Substitutions in a minibinder against Helicobacter CutA

The target was the divalent-cation tolerance protein CutA from Helicobacter.

Target sequence: MLIIHTTTPTKKEAKNLIKILLESRLIACGQYFKIKSHYVWKDSKGKRKLCKEKEYLLILKTLPECYEKIQSLIHSHHSYEVPEILSFEAKAENAYNAWLVENLSL

Starting minibinder: GGEREARERREARELAEEAERLMRFLEGKERFSIEDYRNAYDMARRIVRLADAVDDQVALQILFRAHYDFRRFMRGIIGYTVDELEEILAAQ

Co-folded model of the target and the binder:
Amino acid sequence: MLIIHTTTPTKKEAKNLIKILLESRLIACGQYFKIKSHYVWKDSKGKRKLCKEKEYLLILKTLPECYEKIQSLIHSHHSYEVPEILSFEAKAENAYNAWLVENLSL
Amino acid sequence: GGEREARERREARELAEEAERLMRFLEGKERFSIEDYRNAYDMARRIVRLADAVDDQVALQILFRAHYDFRRFMRGIIGYTVDELEEILAAQ
């Protein structure tokens, strides 16, 4: 199976994205939780600043075959920037994997 | 569309336009007062509150993009995130 991580700035956006992905049958499950993010950002004058924000991390459970469509959908529903989209393969227990496959539109 | 959908889209567009006007105003300044920080913080919060109150997907996409653009503006031009401004303003 494939796990996808992405972030949104608000709970409403996280819930909305998960809803759209489920309705499109591109994910079998979507989870989210509040996180604190610390990162470096360059301001308009090129100065590096340490930034901190509260965000929402999404955990999307799917198959590798759905990745490109999910990526396109996330990009179309995020504002224009490079959104965090990280993925990694995971081994699923056989019954869970069968359930996951049945809930996806391949 | 019903009348509620049209209202939500209009409200989303109006707030997004107000946010753009505030960004243009602040972008022209060399320095930011406490009142400028408060206005930026309040705008970011207003966008989130409206998004929480609407259900129309067109209105939501307008508000999500406006909020994201505004947060990017805050990081790049103001030099602080919403949460950092909250701390600065709370110290007043």

All structures and effects on binding described here are predictions, and none was measured.

The first trial made F64I/R75G in the binder's third helix. F64 had rested against the target's K12, E13 and N16, while R75 lay on its Y39 and W41 and formed salt bridges with its E53 and E81. The variant was a far poorer predicted binder and could not be placed reliably on the target. Losing the broad ring or the charged side chain could each account for that. The starting design remained the parent, the running best on which each trial was built.

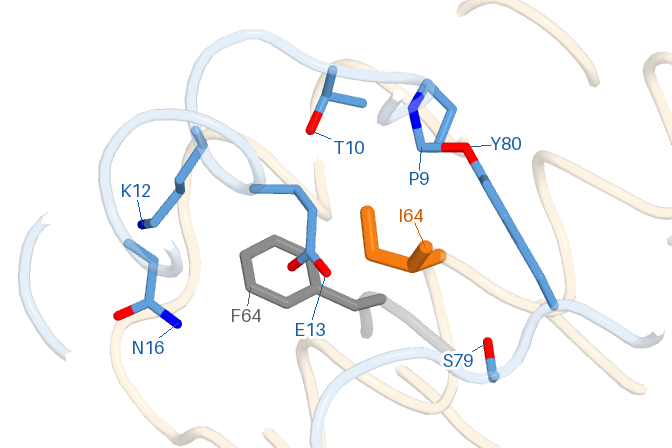
F64I near the target's K12, E13 and N16, with the old side chain gray, the new one orange and target residues blue. These views use one predicted model apiece and draw its polar contacts as dashes; the discussion ignores those that don't recur across predictions.

Trial 2 introduced Y68H/G76N. Y68 had touched the target's S79 and E81, and G76 had hydrogen-bonded to its S44 through the backbone. Predicted affinity was higher, and this design became the parent. H68 sat against the target's P9, E13 and H78 and hydrogen-bonded to E13, while N76 kept a backbone bond to S44 and added a hydrogen bond to W41. Both side chains found polar partners, so either may have supplied the gain.

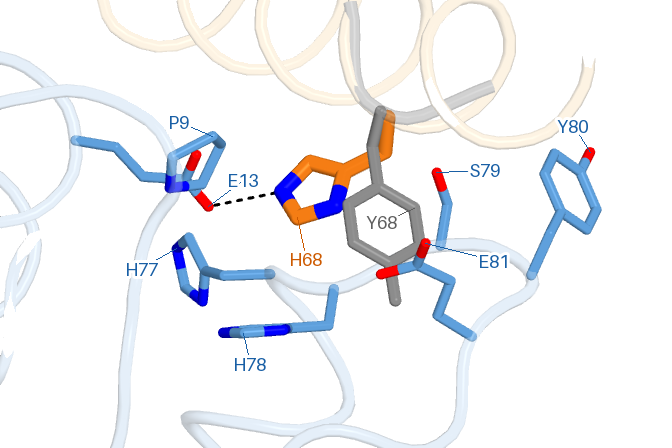
Y68H among the target's P9, E13, H77 and H78.

Trial 3 combined R72Y with D83Y in the fourth helix. In the parent, R72 leaned on the target's W41, and D83 met its E53 and K54, bonding to the K54 backbone. The pair was computed to be favorable and was carried forward. Y72 contacted the target's W41, Y80 and E81, and Y83 lay along its K52, E53 and K54. The binder's Y80 also gained contact with the target's K49, although the binder's Q61 and T81 lost contacts and R75 lost its bridge to the target's E53. Wider packing by the rings, especially Y72 beside two aromatic residues, plausibly outweighed those losses.

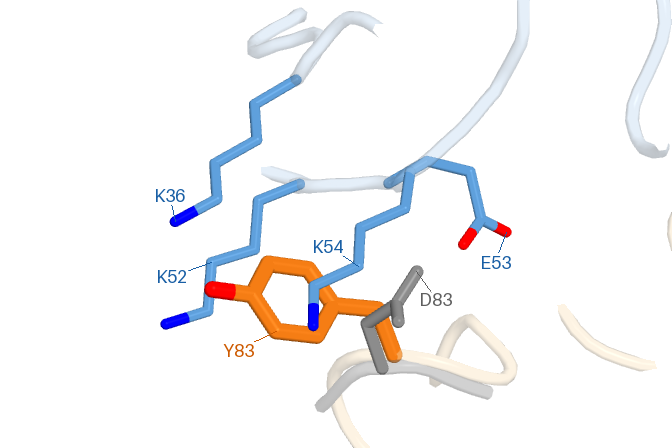
D83Y beside the target's K52, E53 and K54.

Trial 4 tested A51M/R75K. The backbone of A51 had bonded to the target's K12, and R75 had covered its Y39 and W41 while pairing with its E81. This design scored far below the parent in predicted binding. M51 packed against the target's T10 and K12 without the backbone bond, and K75 kept arginine's partners and added a hydrogen bond to Y39. Elsewhere, the binder's V48, R65 and Y80 each lost an interaction. Methionine may have shifted the fit, or lysine may have covered the rings less well than arginine's flat guanidinium group.

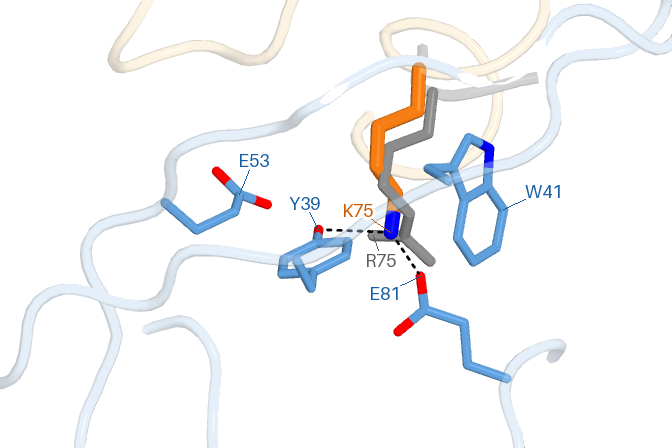
R75K with the target's Y39, W41, E53 and E81.

In trial 5, Y72F/V82H changed the tyrosine lying against the target's W41, Y80 and E81 and a valine that only grazed its E53. Predicted affinity was much lower, with no dependable binding arrangement. Y72 had no hydrogen bond across the interface, so the contacts did not explain the loss, which could also have come from H82.

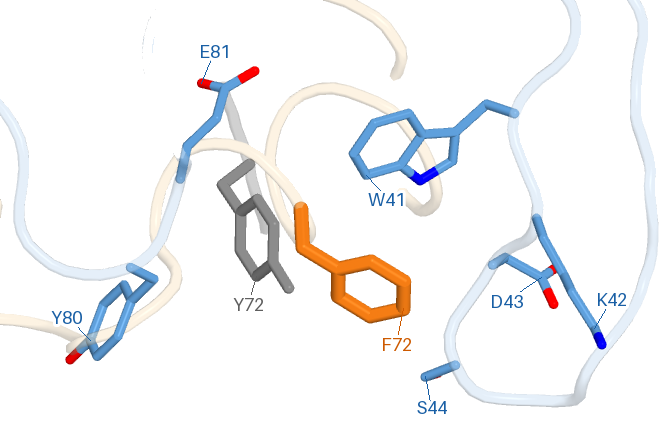
Y72F overlaid on the parent's pose, near the target's W41, Y80 and E81.

Trial 6 made D52G/E84V. D52 had been in marginal contact with the target's K12, whereas E84 lay against its K52 and bonded to that residue's backbone. The changes were computed to be strongly unfavorable, and the complex was uncertain. Both removed negative charge near target lysines, and glycine and valine also tend to weaken helices.

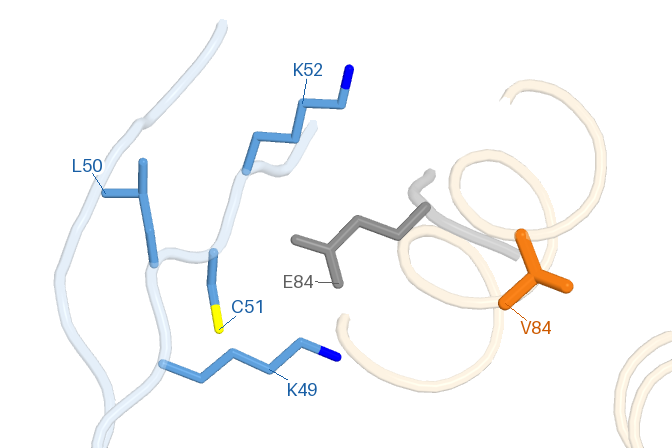
E84V overlaid on the parent's pose, near the target's C51 and K52.

Trial 7 paired V54L with F64Y. V54, in a loop, had bonded through its backbone to the target's K12, and F64 had spanned its K12, E13, N16 and H77. The result was a much poorer predicted binder whose position was unresolved. The added hydroxyl may have crowded the site at 64, though leucine could instead have disturbed the loop.

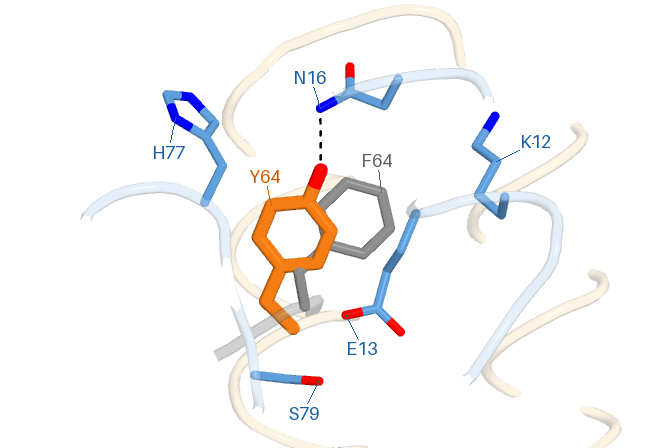
F64Y against the target's K12, E13, N16 and H77.

Trial 8 introduced H68N/N76F. H68 had nestled among the target's P9, E13, H77 and H78, bonding to E13, and N76 had bonded to its W41 and S44. Predicted binding fell far below the parent's, and no convincing complex emerged. Asparagine offered less packing surface at 68, while phenylalanine could not make the side-chain hydrogen bond at 76 and may have been too bulky.

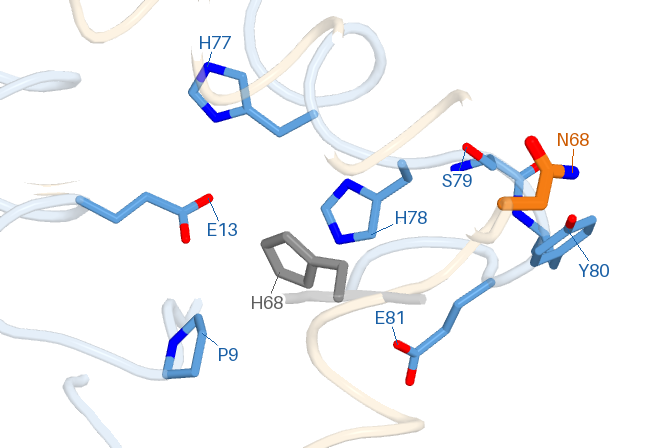
H68N overlaid on the parent's pose, among the target's P9, E13, H77 and H78.

Trial 9, A51Y/H68F, replaced the alanine whose backbone held the target's K12 and the histidine bonded to its E13. The variant scored far below the parent in the predictions and had no trustworthy placement. Phenylalanine could not keep the E13 bond, but the starting tyrosine had also lacked it, so crowding by Y51 was another plausible cause.

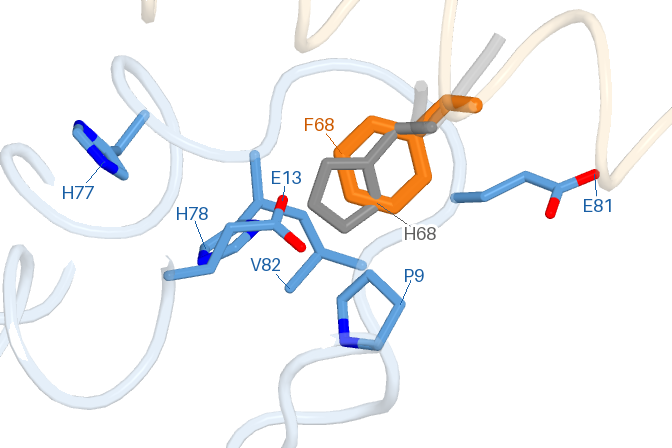
H68F near the target's P9, E13, H77 and H78.

Trial 10 tested R75W/E84A, at the arginine contacting the target's Y39, W41 and E81 and the glutamate bonded to its K52 backbone. Predicted affinity dropped sharply, leaving the binding mode in doubt. Tryptophan could not form the salt bridge and alanine had no side-chain hydrogen bond to offer, so two polar anchors were probably lost together.

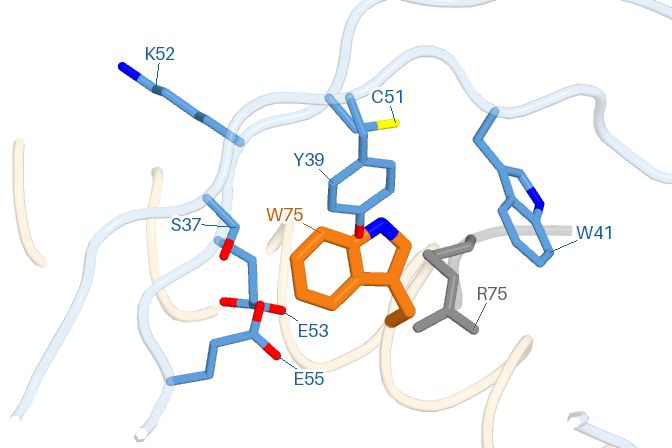
R75W overlaid on the parent's pose, near the target's Y39, W41 and E53.

Trial 11 made V54L/E86A. V54 had reached the target's K12 through its backbone, and E86 had only brushed the target's K54. This was a far poorer predicted binder, with no settled position. The contacts offered little explanation. V54L was shared with trial 7, suggesting that the loop was sensitive, but it was never tested alone.

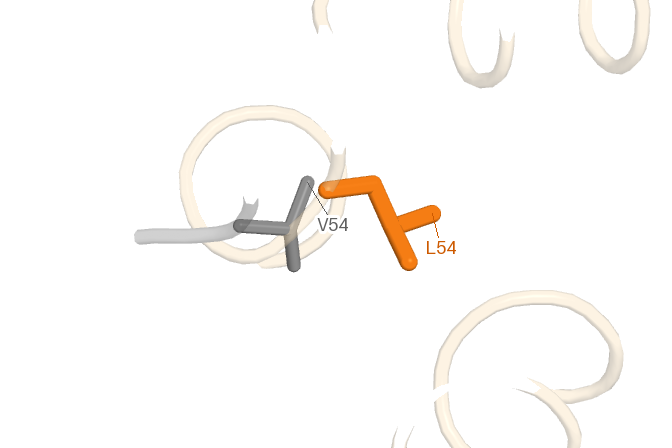
V54L overlaid on the parent's pose, with no target residue close enough to be drawn.

Trial 12 combined N76S/Y83D. N76 had bonded to the target's W41 and S44 and packed against W41, while Y83 had lain along its K52, E53 and K54. Predicted affinity was essentially unchanged, and the parent was retained. S76 kept the hydrogen bonds, D83 regained its bond to the target's K54 backbone, and the binder's T81 again touched the target's C51. A small polar residue apparently sufficed at 76. Tolerance of D83 also hinted that Y72 had mattered more in trial 3, although the two changes here could have offset each other.

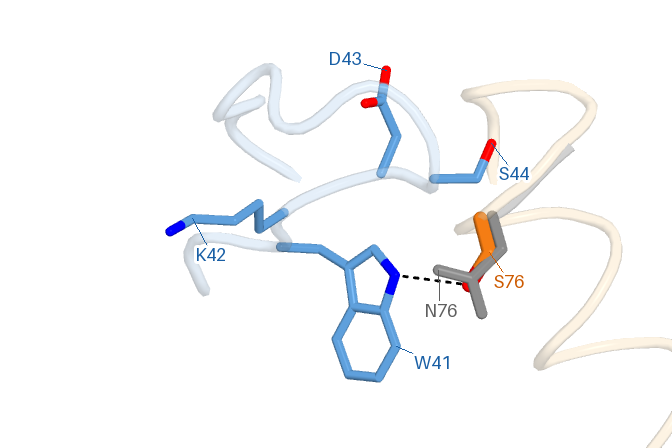
N76S beside the target's W41 and S44.

In trial 13, Y83F/E86Q altered the tyrosine along the target's K52, E53 and K54 and the glutamate at the edge of K54. These substitutions were computed to be highly unfavorable, and the docking was unreliable. Aspartate and tyrosine had both served at 83, so some polarity may have been needed there. Alternatively, the charge of E86, also removed in trial 11, mattered more than its slight contact implied.

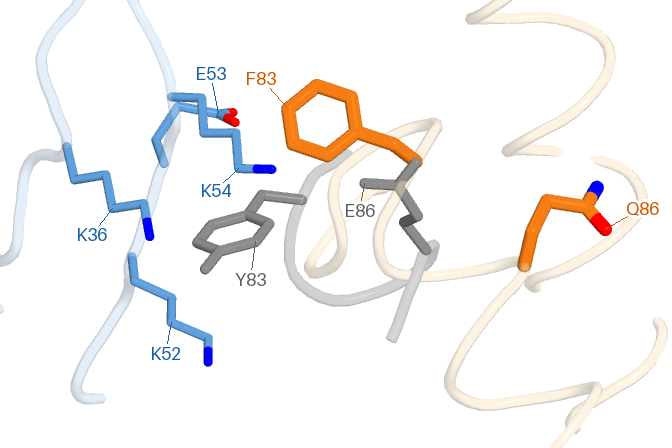
Y83F/E86Q overlaid on the parent's pose, near the target's K52, E53 and K54.

Trial 14 introduced R65K/V82L. R65 had bonded to the backbone of the target's S76 and rested on its S79, while V82 scarcely met its E53. The design scored well below the parent in predicted binding, without a credible complex. Lysine may have lacked the reach or geometry for the backbone bond, though position 82 had also changed in trial 5.

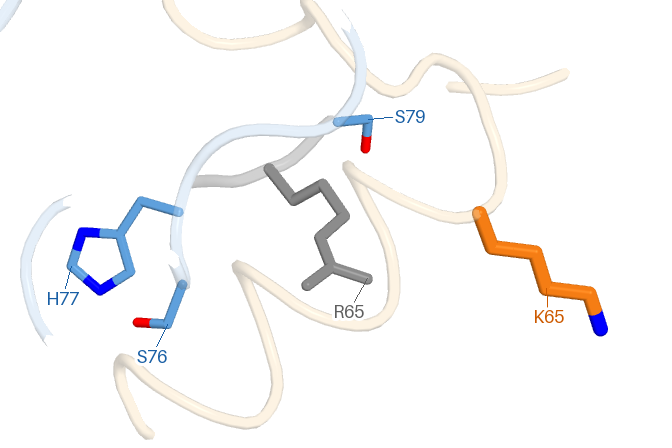
R65K overlaid on the parent's pose, near the target's S76, H77 and S79.

Trial 15 made H68W/G79V. H68 had bonded to the target's E13 beside its P9, H77 and H78, and the backbone of G79 had bonded to its K49. Predicted affinity was far lower, and the binder's location was uncertain. Tryptophan may have fitted the histidine site badly, or valine may have resisted a loop conformation open to glycine.

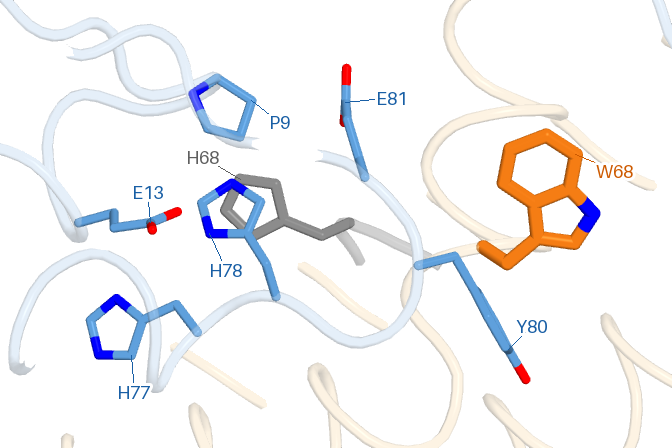
H68W among the target's P9, E13, H77 and H78.

Trial 16 tested R65E/R71Y. R65 had contacted the target's S76 and S79, and R71 had lain on its P9 and paired with its E53. The variant was a much poorer predicted binder and yielded no reliable structure for the complex. Glutamate could not donate a hydrogen bond to a backbone carbonyl, and tyrosine could not form the salt bridge, so either loss was a likely contributor.

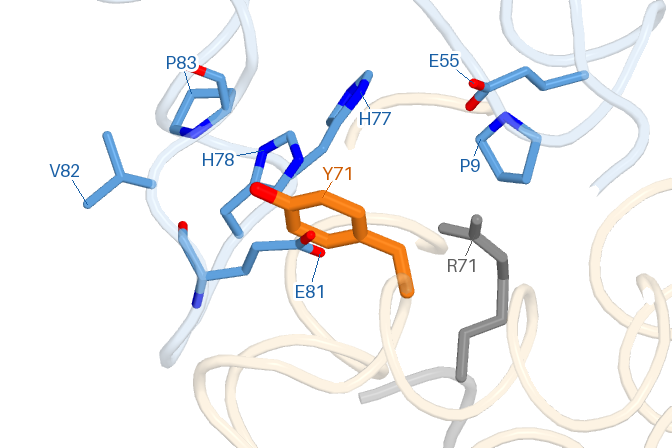
R71Y near the target's P9, E55, H78 and E81.

The best design was that of trial 3, carrying Y68H/R72Y/G76N/D83Y. It was a far better predicted binder than the start, with a confidently modelled interface.

Final minibinder: GGEREARERREARELAEEAERLMRFLEGKERFSIEDYRNAYDMARRIVRLADAVDDQVALQILFRAHHDFRYFMRNIIGYTVYELEEILAAQ

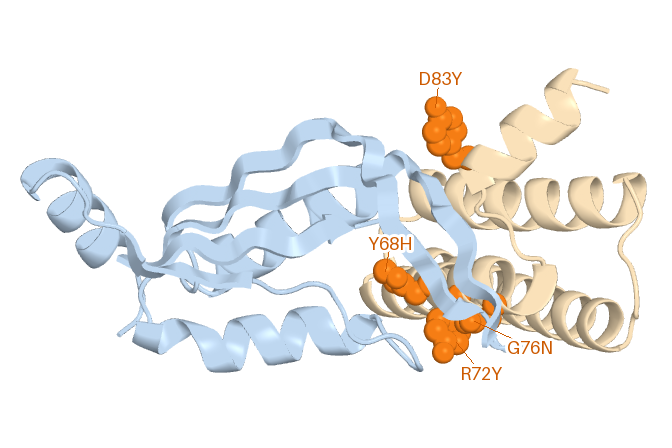
The final complex, with the target pale blue, the binder pale orange and side chains that differ from the start as orange spheres.

The predictions favored an interface carried mainly by the binder's third helix, though paired substitutions left each residue's share uncertain. They favored phenylalanine at 64 against the target's K12, E13 and N16, histidine at 68 bonding to its E13, and tyrosine at 72 beside its W41 and Y80. Arginines at 65, 71 and 75 suited the target's S76 backbone, E53 and E81 respectively, and asparagine or serine at 76 suited its W41. Along the target's K52 to K54, the favored designs had tyrosine or aspartate at 83 and glutamates at 84 and 86. The predictions argued against variants that replaced those three arginines, even with lysine, put other aromatic rings at 68, or added bulk at 51, 54, 76, 79 or 82, even where the original side chain made little contact.